Designing a minibinder against an Rrf2 family protein

The target was an Rrf2 family protein from Eubacteriales.

Target sequence: MLFTKECDYAIRIMRALSSGELISVSRICEMEHLPSAMTYKITRKLEKSGFLKSCRGTNGGYALNLKLAEISLYDLCAAIDPDILLLECMKEGYHCSMNSPKNPCLVHHEFCRLQNMLVQEMKQKSLAELFR

Starting binder: GKEKKILEIVERYEKYFEEHRKDPKNQNLNAAAAVVLRSYKNSPKSPKDLLRTLKRIAKHYGSTPALSQLIKELEKEVNQ

This is the structural model for those sequences.
């Protein structure tokens, strides 16, 4: 589990909107020093995922659709990027000849343990707490 | 009352989607639905806004039987 660029941008976009105000994509880019094309892409993902709402269509801007107190880092990243895993062999359907029930891969097991710990920690704080 | 029935539906499906967050086919949909339902449960305000958000999620990701059933149950209560 590593933060992708999309997750980082999603976090920064949510932070820019934390006042609850309607803000244009252009203004979000200025506030958070984000590239325009990616900011536009991620704000649309966040809207379609229910985190943001567009006001007066797609031309007016975005505002929060949910309370930040109810959103963890894990919630946000899991909705945006389902492929947040520490190792490729942790993907469902991955086939590794060195990992079997009789001969379990200790590296795989350790990273699964670390992944679970990371996920639990990501669930502990809300975005409201992080954006104080 | 109507609000109690809506909250009972929301709580049941919030548990369902939270338990299924790691379904690889539907991980994004389940995560989004879980968080939207939890947010409503903790601060109930507008069942119509909740329903609209869930329909948008269903359209964006492609709906699942569980999400479609949730929407159907909520529509019944909101439109009474």
């Amino acid at each position: 589990m590593l933060f992708t660029k999309e997750c980082d941008y999603a976090i920064r976009i949510m932070r820019a909107l934390s006042s609850g105000e309607l803000i244009s994509v252009s203004r979000i880019c200025e506030m958070e020093h984000l590239p325009s094309a990616m900011t536009y892409k991620i704000t649309r993902k966040l809207e379609k995922s229910g985190f943001l709402k567009s006001c007066r269509g797609t031309n007016g801007g975005y505002a929060l659709n949910l309370k930040l107190a109810e959103i963890s880092l894990y919630d946000l990243c899991a909705a945006i990027d389902p492929d947040i895993l520490l190792l490729e062999c942790m993907k469902e359907g991955y086939h590794c000849s060195m990992n079997s029930p009789k001969n379990p891969c200790l590296v795989h097991h350790e990273f699964c343990r670390l992944q679970n710990m990371l996920v639990q920690e990501m669930k502990q704080k809300s975005l409201a707490e992080l954006f104080r | 009352g109507k609000e109690k029935k809506i909250l009972e539906i929301v709580e049941r499906y919030e548990k369902y989607f939270e338990e299924h967050r790691k379904d690889p086919k539907n991980q994004n949909l389940n995560a989004a639905a879980a968080v939207v339902l939890r947010s409503y449960k903790n601060s109930p305000k507008s069942p119509k806004d909740l329903l609209r958000t869930l329909k948008r999620i269903a359209k964006h990701y492609g709906s699942t039987p569980a999400l479609s059933q949730l929407i159907k149950e909520l529509e019944k209560e909101v439109n009474q």

Every structure and every change in binding described here was computed, and none was measured.

Variant 1. We begin with two mutations in the binder: glutamine 27 to aspartate in helix 2, and isoleucine 57 to leucine in helix 3. Neither original residue had known partners, because the starting design could not be placed reliably on the target. The pair was predicted to bind worse. The placement stayed uncertain, leaving no contacts to explain why.

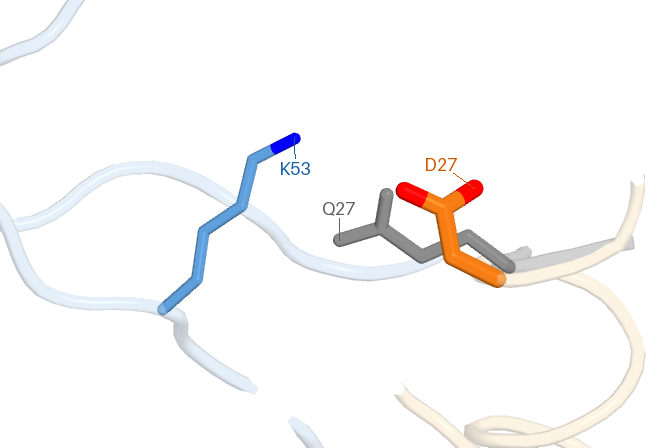
Glutamine 27 to aspartate near target Lys53, with the old binder laid onto the new pose, the old side chain gray, the new one orange and target residues blue. Dashes in these pictures mark polar contacts in a single prediction; the text follows the consensus of the predictions, so the two can differ.

Variant 2. Again in the starting design, asparagine 42 to lysine put a positive charge into helix 2, at a position with no established contacts. Predicted affinity hardly moved. The binder still had no settled pose, and the mutation was dropped.

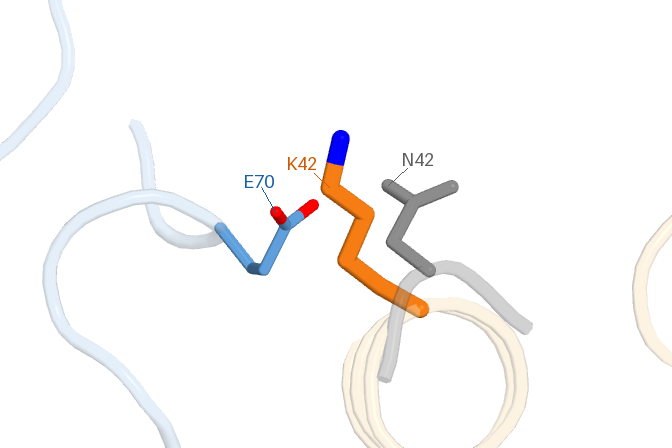
Asparagine 42 to lysine, with target Glu70.

Variant 3. Valine 35 to glutamine exchanged a small hydrophobic residue in helix 2, its partners also unknown, for a longer polar one. This was predicted to be damaging. Without a dependable pose, the cause remained open.

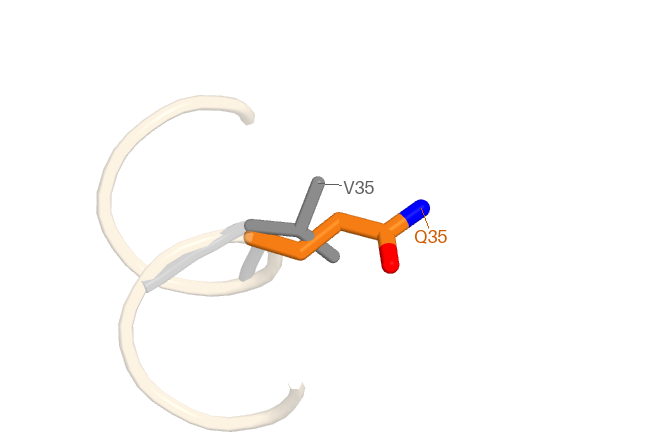
Valine 35 to glutamine, with the old binder laid onto the new pose and no target residue close enough to draw.

Variant 4. Arginine 21 to serine shortened a residue in the loop after helix 1, where no contacts could yet be assigned. Predicted affinity rose, and this became the best design so far. The binder now took up a credible pose, although Ser21 itself made no consistent contact. Removing a long, charged side chain may have cleared an obstacle to docking.

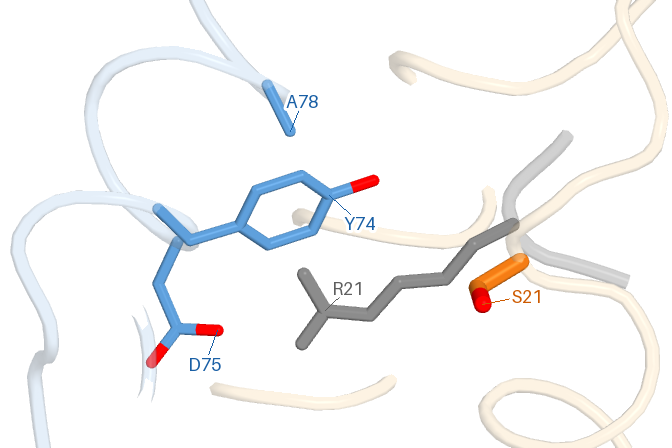
Arginine 21 to serine, with target Tyr74, Asp75 and Ala78.

Variant 5. Tyrosine 61 to phenylalanine removed a hydroxyl from helix 3. The tyrosine had rested against target Ser49, hydrogen bonding to it and to the backbone of target Ala79. The mutation was predicted to diminish binding. The pose became uncertain again, suggesting that this version of the interface relied on those bonds.

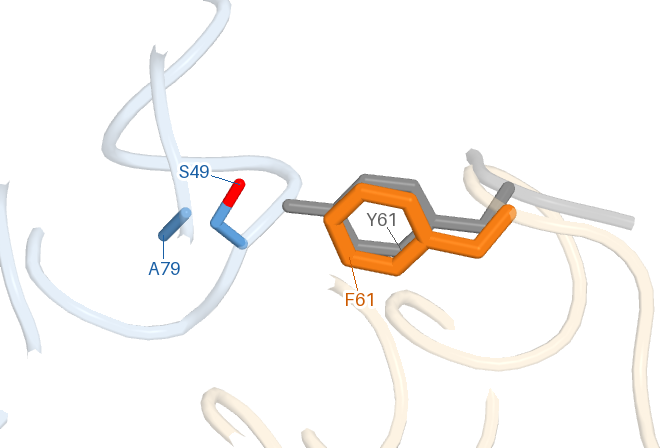
Tyrosine 61 to phenylalanine, with target Ser49 and Ala79.

Variant 6. Threonine 53 to arginine, also in helix 3, replaced a hydrogen-bond partner of target Asn65. Predicted affinity fell sharply. No reliable pose remained, perhaps because arginine was too long for a place where threonine had fitted.

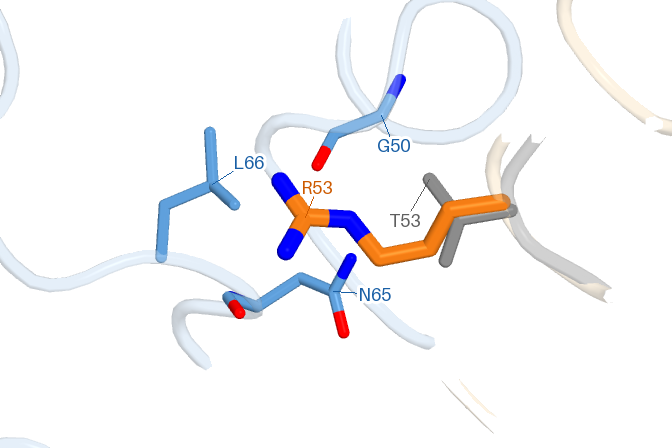
Threonine 53 to arginine, with the variant laid onto the earlier design's pose beside target Gly50, Asn65 and Leu66.

Variant 7. Histidine 60 to glutamine changed a helix 3 residue that lay against target Lys48. This variant was predicted to bind much worse, and its position on the target became unclear. A flat ring probably supported the lysine's hydrocarbon stem better than a flexible amide could.

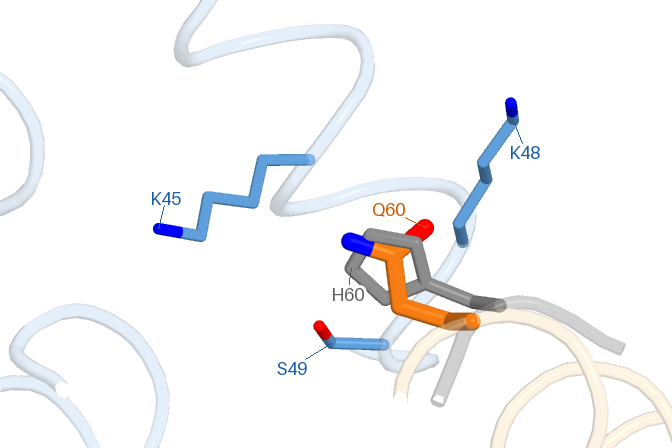
Histidine 60 to glutamine, with target Lys45, Lys48 and Ser49.

Variant 8. Serine 39 to asparagine enlarged a helix 2 residue touching target Glu70. The mutation was predicted to be tolerated. Asn39 kept that contact, reached target Leu66 and hydrogen bonded to the backbone of target Lys67. The extra contacts brought no clear benefit, so serine stayed.

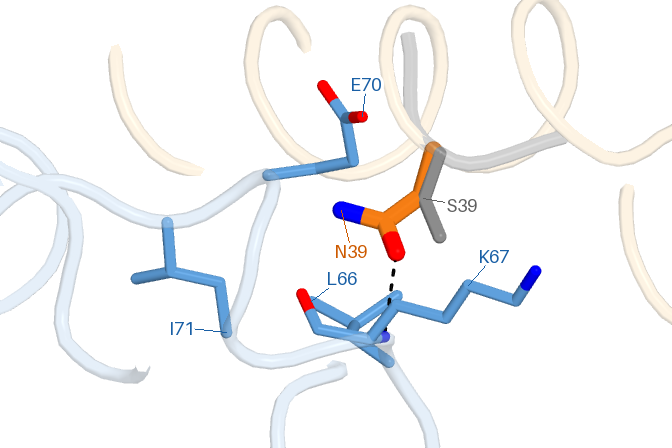
Serine 39 to asparagine, with target Leu66, Lys67, Glu70 and Ile71.

Variant 9. Alanine 32 to serine in helix 2 came together with arginine 56 to methionine in helix 3. The alanine had only grazed target Ser49 and Ala79, while the arginine formed a salt bridge with target Glu47. The pair was predicted to boost binding greatly, and both were carried forward.

Ser32 hydrogen bonded to the backbone of target Ser49, and Met56 lay against target Glu47 and Lys48. Elsewhere, binder Gln27 gained a backbone hydrogen bond at target Ala78 and packing against Ala78 and Asp83, while binder Asn28 left target Pro82. Methionine may have suited the hydrocarbon parts of its charged neighbours, but neither mutation could be credited alone.

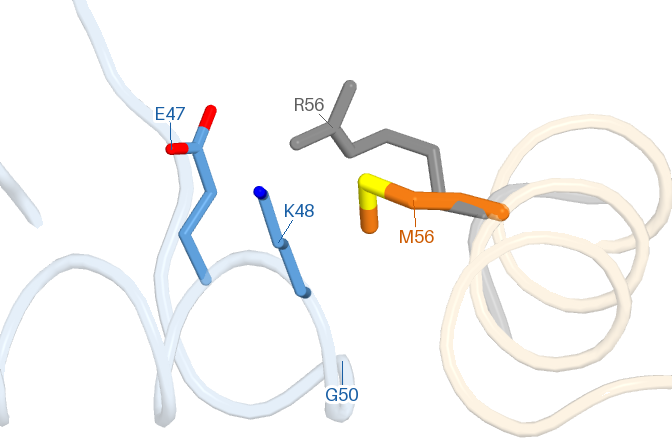
Arginine 56 to methionine, with target Glu47, Lys48 and Gly50.

Variant 10. Asparagine 28 to glutamine lengthened a helix 2 side chain by one carbon. The asparagine had touched target Ala79 and hydrogen bonded to the backbone of Ala78, Ala79 and Asp81. This was predicted to be advantageous, giving a new best design so far. Gln28 bonded to the backbone of target Ala79 and Ile80 and nestled against Ala79, Asp81 and Pro82, although binder Gln27 lost touch with target Asp83. The longer reach probably fitted the amide better to the end of this target helix.

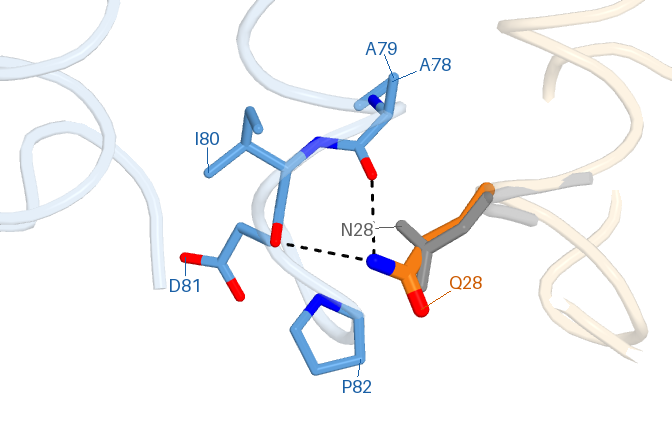
Asparagine 28 to glutamine, with target Ala78 through Pro82.

Variant 11. Histidine 60 to tyrosine offered a larger ring where the binder met target Lys48. Predicted binding was essentially unchanged, and histidine was retained. Tyr60 covered target Lys45 as well as Lys48, while binder Ser32 traded its hydrogen bond to target Ser49 for simple packing. Set beside the glutamine result, this suggested that a ring was what mattered.

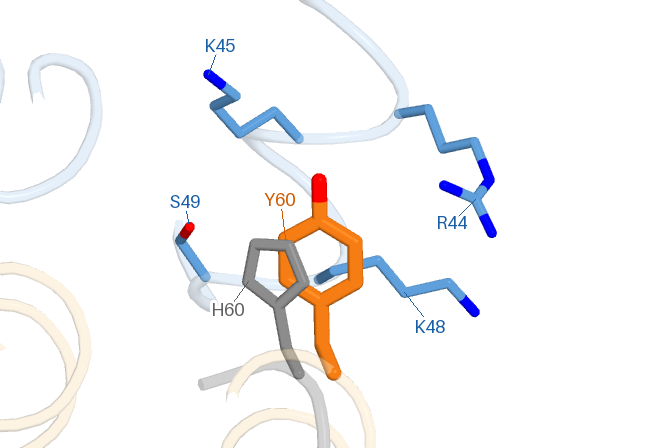
Histidine 60 to tyrosine, with target Arg44, Lys45, Lys48 and Ser49.

Variant 12. Histidine 20 to arginine, in helix 1, was combined with serine 39 to asparagine. The histidine had no lasting target contact, and the serine touched target Glu70. Predicted affinity fell. Arg20 found no steady partner, and Asn39 touched target Leu66 instead of Glu70. Binder Gln27 and Tyr61 also lost their packing on target Ile84 and Ser49, respectively. Asn39 had been harmless alone, which cast suspicion on the arginine, but that was in an earlier design.

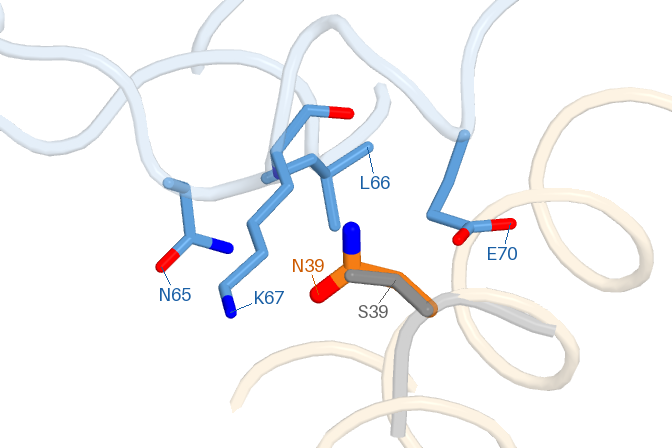
Serine 39 to asparagine, with target Asn65, Leu66, Lys67 and Glu70.

Variant 13. Aspartate 49 to asparagine neutralized a binder residue in helix 3 that had no regular partner. The variant was predicted to bind about as well as the best design so far. Asn49 hydrogen bonded to target Asn65, and binder Thr53 picked up target Gly50. The new bond may merely have replaced one with water, and the mutation was not kept.

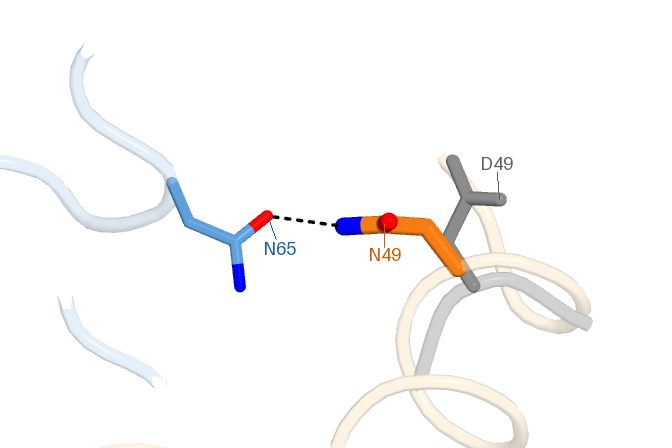
Binder aspartate 49 to asparagine, with target Asn65.

Variant 14. Helix 3 received both threonine 53 to valine and tyrosine 61 to arginine. The threonine had hydrogen bonded to target Asn65, and the tyrosine had engaged target Ser49 and the Ala79 backbone. Together they were predicted to be damaging. Val53, lacking a hydroxyl, only brushed target Gly50 and Asn65; Arg61 kept the Ala79 bond but lost Ser49. Binder Ser32 gained packing on target Ser49, while binder Glu18 came near the similarly charged target Asp75. Either mutation could have been responsible.

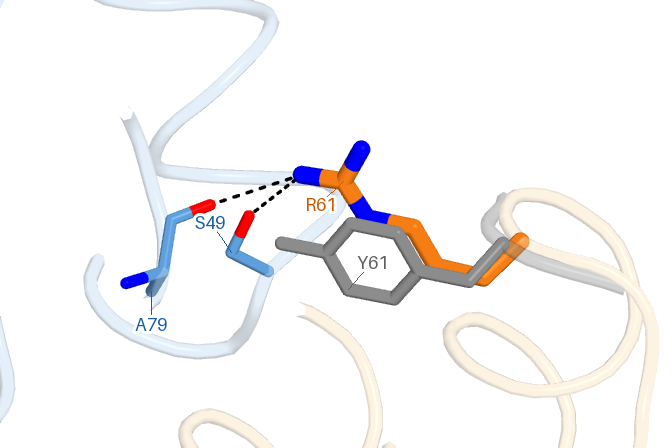
Tyrosine 61 to arginine, with target Ser49 and Ala79.

Variant 15. Proline 24 to alanine, in the loop before helix 2, accompanied glutamine 27 to alanine. The proline had skimmed target Glu92. The glutamine had hydrogen bonded to the backbone of target Ala78 and Asp81 and leaned on Ala78 and Ile84. Predicted affinity dropped steeply. Ala24 lightly touched target Met90 and Glu92, and Ala27 held nothing steadily. Losing the glutamine's bonds seemed the likelier cause, though a looser loop could have contributed.

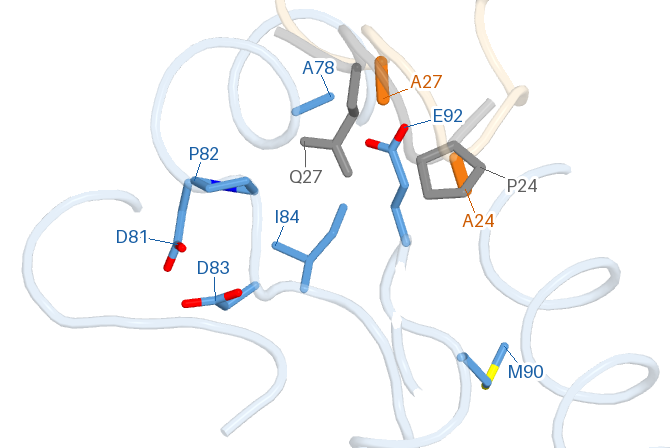
Glutamine 27 to alanine and proline 24 to alanine, with target Ala78, Asp81, Ile84, Met90 and Glu92.

Variant 16. Alanine 31 to valine added bulk where helix 2 sat against target Ala78 and Ala79. It was predicted to be tolerated. Val31 touched target Asp75 and Ala78, but binder Gln27 lost target Ile84, and binder Ser32 lost its bond to target Ser49. Gains and losses apparently cancelled, and alanine stayed.

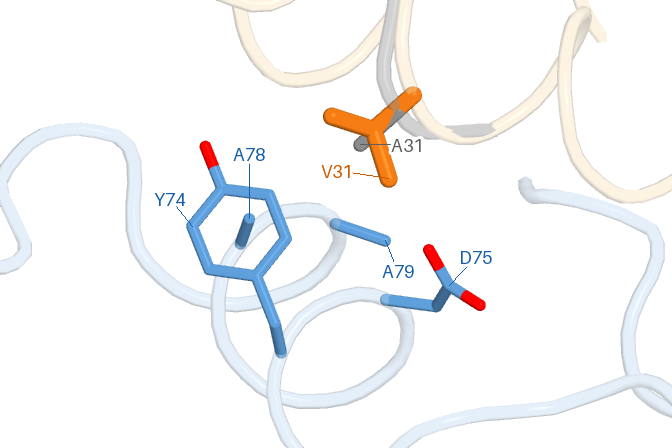
Alanine 31 to valine, with target Tyr74, Asp75, Ala78 and Ala79.

Variant 17. Tyrosine 61 to phenylalanine returned, now in a design carrying Gln28, Ser32 and Met56. The tyrosine still bonded to target Ser49 and the Ala79 backbone. This time predicted affinity held about level. Phe61 lost the hydrogen bonds but stayed against Ser49. The intervening mutations had perhaps made the hydroxyl dispensable, though tyrosine was retained.

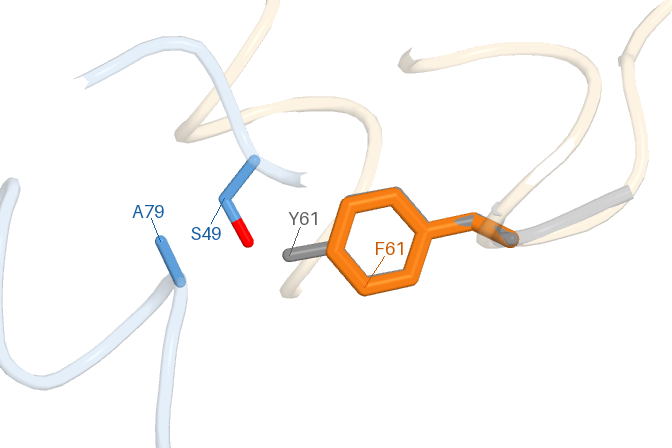
Tyrosine 61 to phenylalanine, with target Ser49 and Ala79.

Variant 18. Glutamine 28 to leucine put a hydrophobic side chain where the amide had bonded to the backbone of target Ala79 and Ile80 and touched Asp81 and Pro82. The variant was predicted to bind far worse. It no longer docked convincingly, probably because leucine could not supply the backbone hydrogen bonds that both asparagine and glutamine had made.

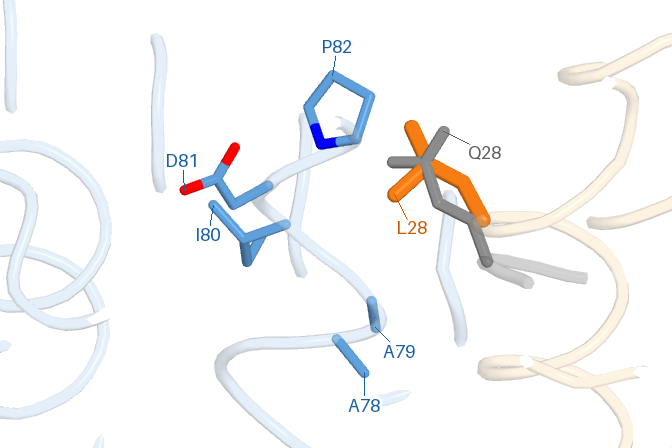
Glutamine 28 to leucine, with target Ala78 through Pro82.

The best design overall was variant 10, carrying Ser21, Gln28, Ser32 and Met56. It had a confidently modelled interface and was predicted to bind far better than the start.

Final binder: GKEKKILEIVERYEKYFEEHSKDPKNQQLNASAAVVLRSYKNSPKSPKDLLRTLKMIAKHYGSTPALSQLIKELEKEVNQ

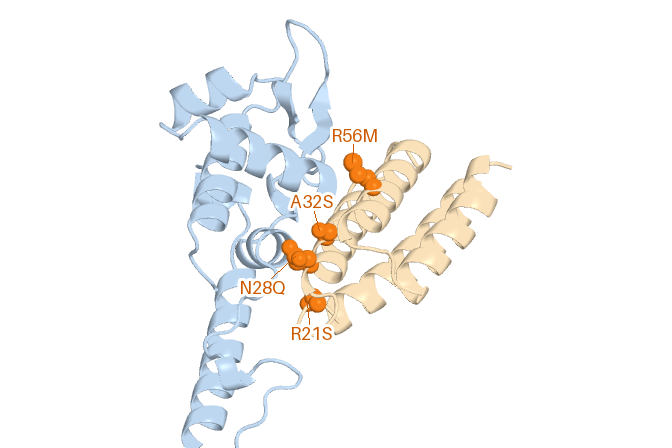
The final complex, with the target pale blue, the binder pale orange and side chains that differ from the start as orange spheres.

So what did this target want? The predictions favored binder amides at 27 and 28, hydrogen bonding to the target backbone from Ala78 to Asp81. Further along helix 2, binder Val35 sat against target Phe51, Leu66, Ile71 and Asp75, a largely hydrophobic patch that may explain the earlier cost of glutamine. Binder Arg38 formed a salt bridge with target Asp75, and binder Asn42 bonded to target Glu70.

On binder helix 3, the predictions favored a small polar residue at 53 facing target Asn65, a ring at 60 against target Lys48, and an aromatic residue at 61 against target Ser49, with tyrosine the safer choice. They also favored serine over arginine at 21, and Ser32 with Met56 as a pair. They argued against leucine at 28, glutamine at 35 or 60, arginine at 53, and trimming 24 and 27 together to alanine. Extra contacts at 39, 49 or 60 brought no clear predicted gain.